Student: The starting design is an 89-residue minibinder: MSLEELQRKQEEAMAEFEKYAKRPSKENLRKMGRIVERLYRLGASRSALLRVKIIKLLRKFSPEQRKEIEEFIPTKAAKRFYRELLKEV

Its target is a LytTR family DNA-binding domain-containing protein from Pseudomonas, or possibly one domain of it: MQILVIKAEEHYVRITTSRGEELVLYRFSNALADVAEEDGSRVHRSYWVRRCAVVSRRTHGKNMELLMSNGVVVPVSRCYHELVNKMVRVQG

Structure prediction before any mutation:
Amino acid sequence: MQILVIKAEEHYVRITTSRGEELVLYRFSNALADVAEEDGSRVHRSYWVRRCAVVSRRTHGKNMELLMSNGVVVPVSRCYHELVNKMVRVQG
Amino acid sequence: MSLEELQRKQEEAMAEFEKYAKRPSKENLRKMGRIVERLYRLGASRSALLRVKIIKLLRKFSPEQRKEIEEFIPTKAAKRFYRELLKEV
């Protein structure tokens, strides 16, 4: 069971895995600390993604999005654009 | 038991596990084995976050220390859960 996406949702984090979804009463900052050794990155103030789960990167104007292997679309904050570009280049 | 109460108990067990991991005497490693049983009973096998947290701690231990923890896990089911985690260590 591998974590693919972590999304902050008010007082909860939504953990998307290869087996499904979990909603956990938990701070996003704590979730990021828990996955610090995993091969992934924060890409938005509210999203962390696993590198190998990124299928493609899409750019429309100033906006960037990631398509994940489970079909989830994740927005990329501007401050993460360079990091994401490097992350996708290394993967692919 | 409510989802919130379950999560609180999981957090308490993990905090205790982390505490003993900081001072991994043989006595503390044995206590960690009993806590693995507790985490298993609290559904840790179905929690991606708890699995990642346990694996991260276990990576800091020697094979001998991991074996000491395993020996003090009371049930076969919880030992099996632990061995599956070790495959990711």

How does the binder sit?

Tutor: All the structures and binding effects here come from computation, not measurement. The binder mainly uses helix 3. Its Ala48 rests against target Met1 and Ile3, with a backbone hydrogen bond to Glu22. Its Leu49 lies against target Ile15, Val24 and Tyr26, and its Val52 against Ile3.

Further along, basic binder residues face an acidic stretch of the target: Lys53 meets Asp34, Lys56 meets Glu37 and hydrogen-bonds to the Ala33 backbone, and Arg59 forms salt bridges with Glu37 and Glu38. From helix 1, binder Gln7 leans on target Leu25 and hydrogen-bonds to its backbone.

Student: Each round mutates the running best, initially this binder. Do Ala48Met, Leu49Ile and Lys56Ser improve binding?

Tutor: No, they make predicted binding far worse. No reliable pose emerges, so any explanation is an inference. Methionine may crowd target Met1 and Ile3, while serine may be too short to reach target Ala33.

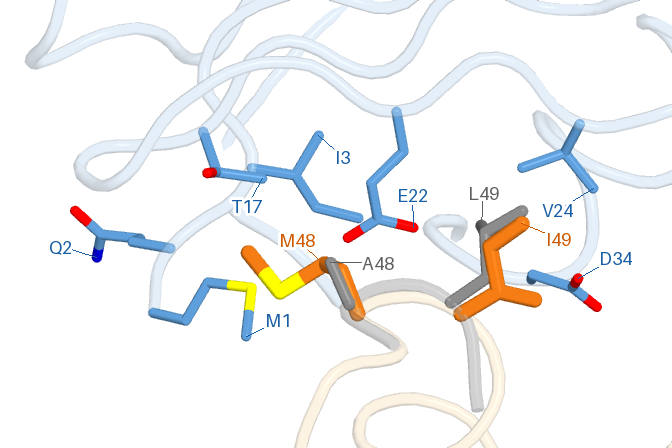
Ala48Met and Leu49Ile overlaid on the earlier pose near target Met1, Ile3 and Val24, with old side chains gray, new ones orange and target residues blue. These views use one predicted model apiece and draw its polar contacts as dashes; the description keeps to bonds found in a majority of the models.

Student: Is Ser47Gln with Leu49Met harmful or helpful?

Tutor: Very harmful, the prediction suggests, and the binder's placement becomes uncertain. Its loop residue Ser47 only grazes the target, but Leu49 fills a hydrophobic patch that flexible methionine might fit less well.

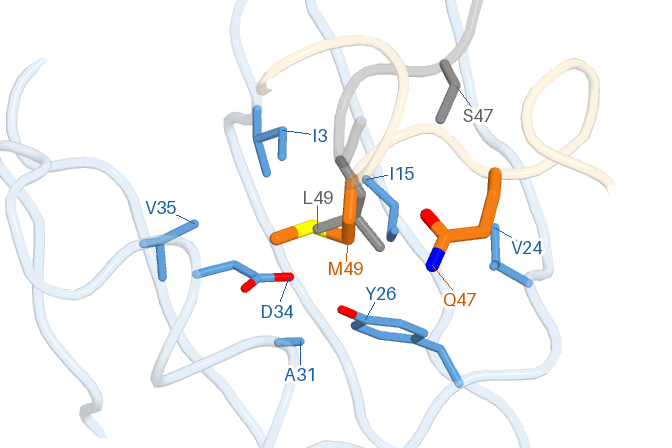
Leu49Met and Ser47Gln, with target Ile15, Val24 and Tyr26.

Student: Does the Ser47Thr, Ala48Val, Lys53Arg variant show enhanced affinity over the running best?

Tutor: No, predicted affinity is diminished. Valine reaches further, to target Ile15 and Thr17, and arginine adds a salt bridge to target Asp34, but binder Arg59 loses its bridge to Glu37. Added contacts need not mean a better fit.

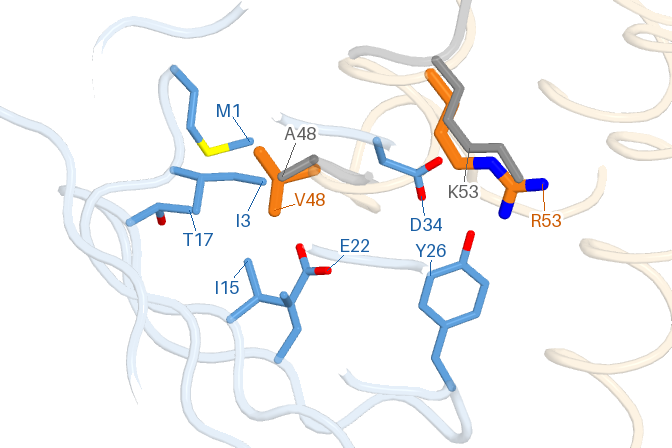
Ala48Val and Lys53Arg, with target Ile15, Thr17 and Asp34.

Student: Comment on whether Ser47Tyr with Val52Ile favours or disfavours binding.

Tutor: It disfavours binding in the model. Tyrosine, like serine, only skims target Met1 and Glu22. Isoleucine keeps target Ile3 and adds Glu38, while binder Lys56 leaves Glu37 and gains a hydrogen bond to the Asp34 backbone. These shifts don't clearly explain the decline.

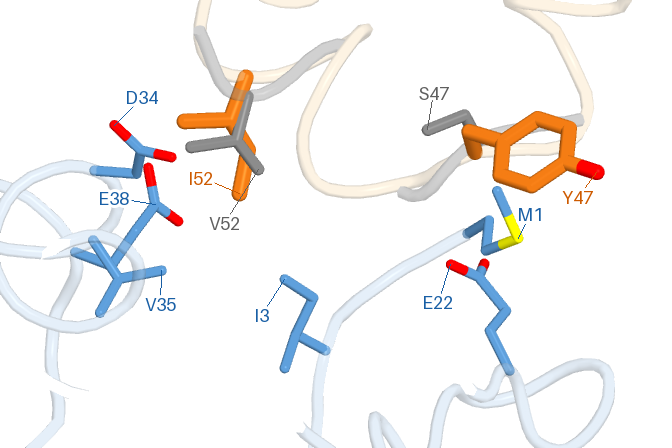
Val52Ile and Ser47Tyr, with target Ile3, Glu22 and Glu38.

Student: Do Arg46Glu and Ser47Asp improve binding?

Tutor: No, computed binding is far worse, with no dependable pose. Both original loop residues lie near target Glu22, so acids here may be repelled.

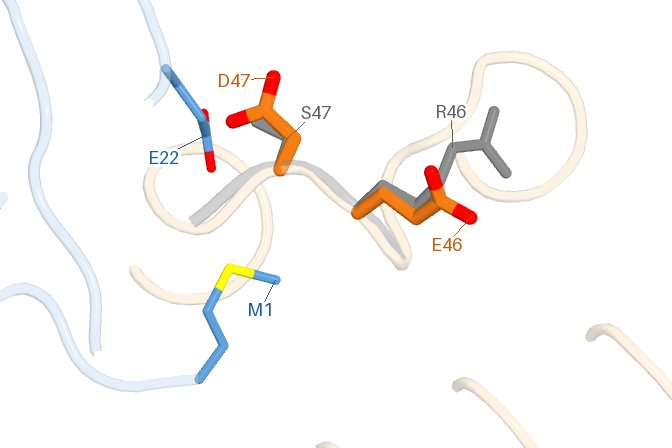
Arg46Glu and Ser47Asp overlaid on the earlier pose, with target Met1 and Glu22.

Student: Is Ala48Leu with Lys53Asn harmful or helpful?

Tutor: Apparently very harmful, as the model finds no convincing placement. Leucine may be too bulky beside target Met1 and Ile3, and asparagine removes a positive charge next to target Asp34.

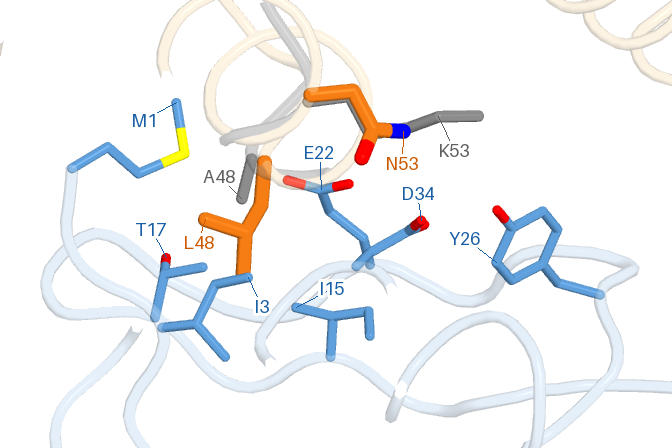
Ala48Leu and Lys53Asn overlaid on the earlier pose, with target Met1, Ile3 and Asp34.

Student: Does the Glu11Tyr, Lys53Glu, Lys56Ser variant show enhanced affinity?

Tutor: No, expected affinity is greatly diminished, and the pose is unresolved. Binder Glu11, in helix 1, has little contact to lose. Replacing both lysines, one with an acid, plausibly spoils the charge match with target Asp34 and Glu37.

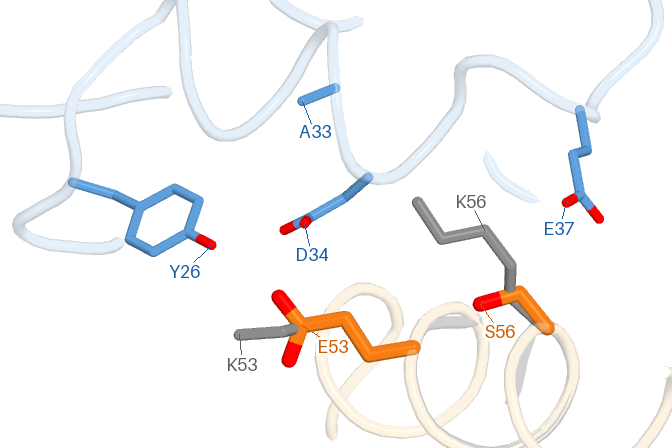
Lys56Ser and Lys53Glu overlaid on the earlier pose, with target Ala33, Asp34 and Glu37.

Student: Do Val52Ala, Lys53Arg and Glu88Gln favour or disfavour binding?

Tutor: They favour predicted binding, and this becomes the running best. Arginine keeps the contact with target Asp34 and also lies against Tyr26, hydrogen-bonding to it. Alanine largely withdraws from target Ile3, and the glutamine in helix 5 brushes target Gln2. Binder Ser47 and the Leu49 backbone gain hydrogen bonds to target Glu22, while binder Gln7 switches its bond from Leu25 to Leu23.

The smaller residue at 52 may let the helix settle differently, but no mutation earns the credit alone. Lys53Arg also appears in an earlier losing combination.

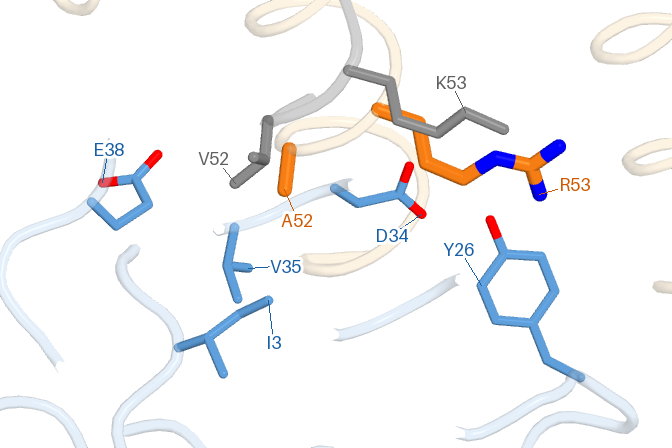
Lys53Arg and Val52Ala, with target Ile3, Tyr26 and Asp34.

Student: Does Ser45Pro improve binding?

Tutor: Yes, in the prediction, and it is carried forward. Either residue only brushes target Met1. Binder Gln7 regains its bond to the Leu25 backbone, while binder Leu49 loses contact with Ile15. Proline restricts the backbone, so it may steady the loop leading into helix 3.

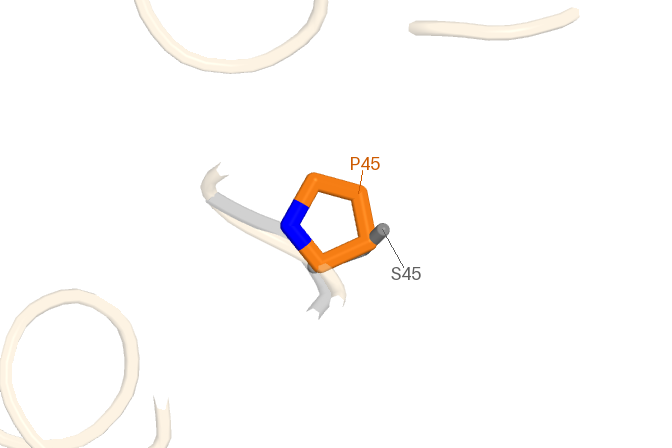
Ser45Pro, with no target residue near enough to draw.

Student: Are Gln7Trp, Glu11Leu and Leu49Lys harmful or helpful?

Tutor: Very harmful, by the prediction, leaving no trustworthy pose. Tryptophan lacks the amide that bonds to the target backbone at Leu23 and Leu25, and lysine would bring a charge against target Val24 and Tyr26.

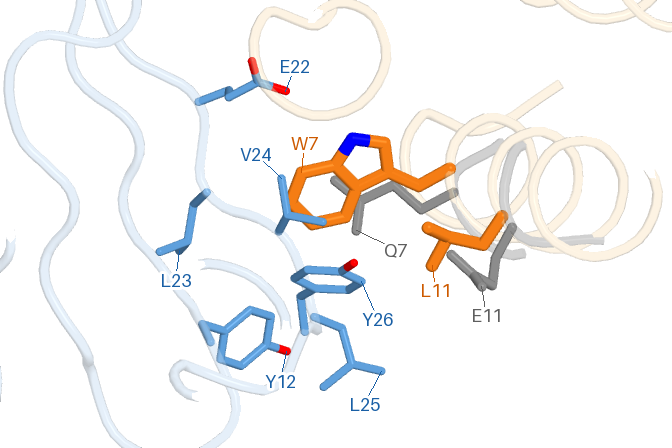
Gln7Trp and Glu11Leu overlaid on the earlier pose, with target Leu23, Leu25 and Tyr26.

Student: Does the Ala48Arg variant show enhanced affinity over the running best?

Tutor: No, modelled affinity is sharply diminished, and this mutation alone unsettles the pose. Alanine's methyl group tucks against target Met1 and Ile3, where a long, charged side chain probably cannot fit, even with Glu22 nearby.

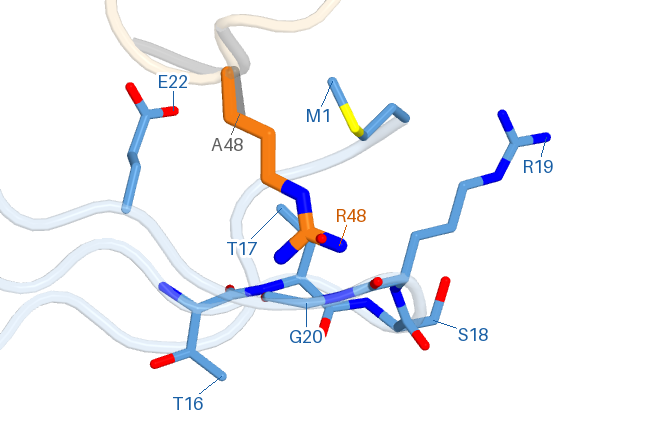
Ala48Arg overlaid on the earlier pose, with target Met1, Thr17 and Glu22.

Student: Comment on whether Gln7Phe with Pro45Gly favours or disfavours binding.

Tutor: It strongly disfavours predicted binding, with no clear docking position. Phenylalanine cannot make glutamine's hydrogen bonds to the target strand, and glycine may loosen the binder loop. Either could be responsible.

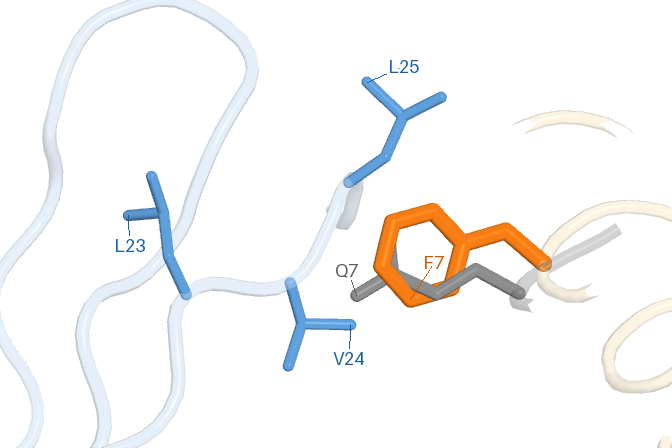
Gln7Phe, with target Leu23, Val24 and Leu25.

Student: Do Gln7Met and Arg53His improve binding?

Tutor: No, they make computed binding far worse and the placement unreliable. Methionine resembles glutamine in size but lacks its amide. Histidine, shorter and mostly neutral, is unlikely to preserve the salt bridge that binder Arg53 makes with target Asp34 in the running best.

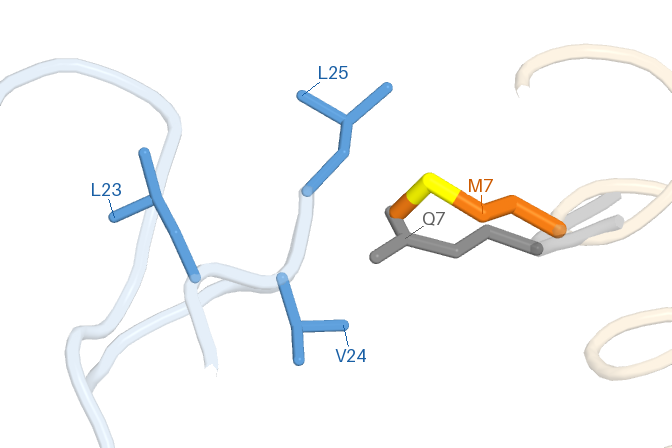
Gln7Met overlaid on the earlier pose, with target Leu23, Val24 and Leu25.

Student: Are Ala48Leu, Arg53Trp and Arg59Phe harmful or helpful?

Tutor: Severely harmful, it appears, with no credible complex predicted. Aromatic rings cannot replace the arginines' salt bridges to target Asp34 and Glu38, and leucine may again overfill alanine's space.

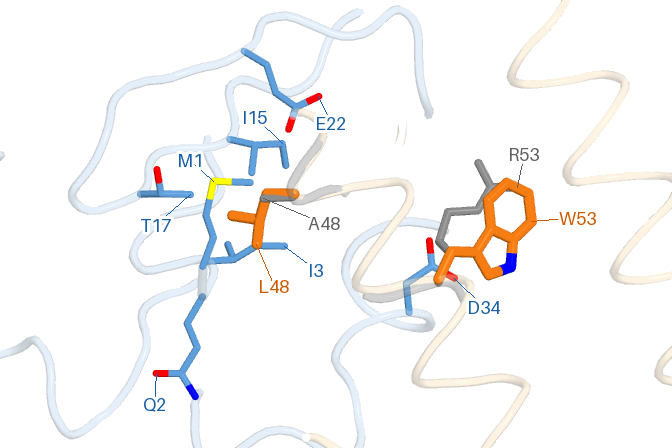
Ala48Leu and Arg53Trp overlaid on the earlier pose, with target Met1, Ile3 and Asp34.

Student: Does the Ala48Ser variant show enhanced affinity?

Tutor: No, predicted affinity falls steeply, and no settled pose remains. Serine is only a little larger, so bulk seems not to be the whole story. Its hydroxyl may be costly to bury against nonpolar target Met1 and Ile3.

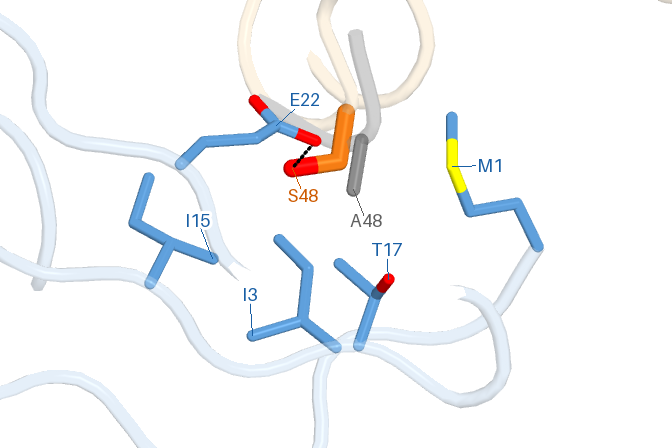
Ala48Ser, with target Met1, Ile3 and Glu22.

Student: Do Val36Phe and Arg51Asn favour or disfavour binding?

Tutor: They favour modelled binding, and both join the running best. Binder position 36, in helix 2, has no lasting target contact before or after, and position 51, in helix 3, still just grazes target Met1. Binder Gln7 even loses its bond to Leu25, and Arg53 its salt bridge to Asp34. The contacts don't explain this gain.

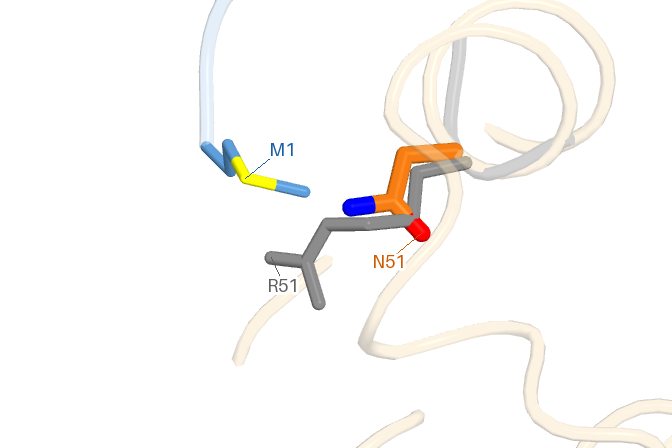
Arg51Asn, with target Met1.

Student: Do Ala48His and Asn51Thr improve binding?

Tutor: No, predicted binding is far worse, and the pose is in doubt. Histidine's ring may crowd target Met1 and disrupt the backbone bond to Glu22, though threonine could contribute, since it suits helices poorly.

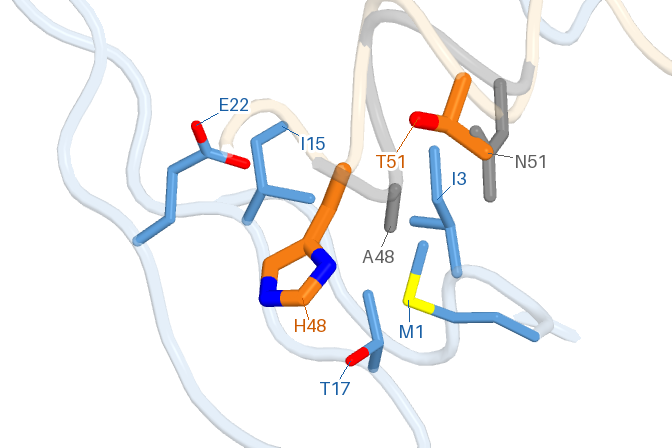
Ala48His and Asn51Thr, with target Met1, Ile3 and Glu22.

Student: Is Arg53Tyr harmful or helpful?

Tutor: Very harmful, according to the model, which can no longer place the binder reliably. Arginine hydrogen-bonds to target Tyr26 and holds a positive charge beside Asp34. A rigid, neutral ring probably cannot fill that role.

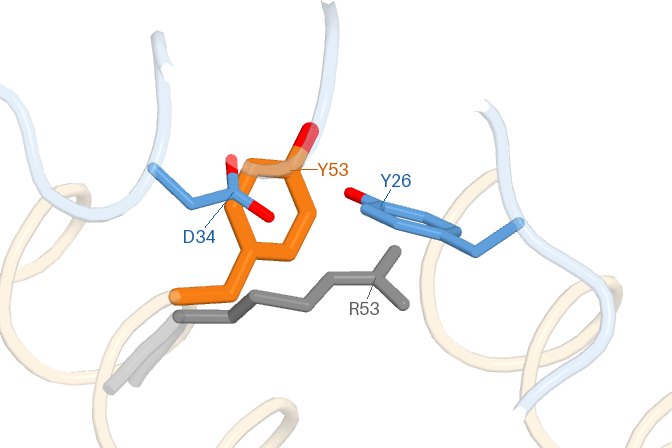
Arg53Tyr, with target Tyr26 and Asp34.

Student: Which design is best overall?

Tutor: The one carrying Val36Phe, Ser45Pro, Arg51Asn, Val52Ala, Lys53Arg and Glu88Gln: MSLEELQRKQEEAMAEFEKYAKRPSKENLRKMGRIFERLYRLGAPRSALLNARIIKLLRKFSPEQRKEIEEFIPTKAAKRFYRELLKQV

It is predicted to bind far better than the start, with a confidently modelled interface.

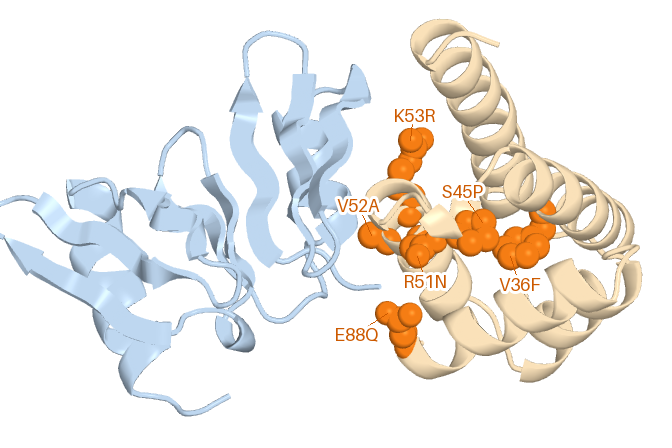
The whole final complex, with the target pale blue, the binder pale orange and side chains that differ from the start as orange spheres.

Student: So what does this target want from a binder?

Tutor: The predictions favour a close fit at the start of helix 3, where binder Ser47 and the backbones of Ala48 and Leu49 hydrogen-bond to target Glu22. Position 48 seems to need a tiny, nonpolar side chain, since serine and arginine each do badly alone. Binder Leu49 supplies hydrophobic contact with target Val24 and Tyr26, and binder Gln7 offers an amide to the target backbone at Leu23, though neither is varied in isolation.

They also favour positive charge along helix 3: Arg53 against target Tyr26 and Asp34, Lys56 bridging to Asp34, and Arg59 to Glu37 and Glu38. Proline suits binder position 45 despite making little contact. The predictions argue against bulk or polarity at 48 and tyrosine at 53. Less directly, from combined mutations, they argue against acids in the loop facing target Glu22, hydrophobic replacements for binder Gln7, and stripping away the basic residues that face the acidic stretch.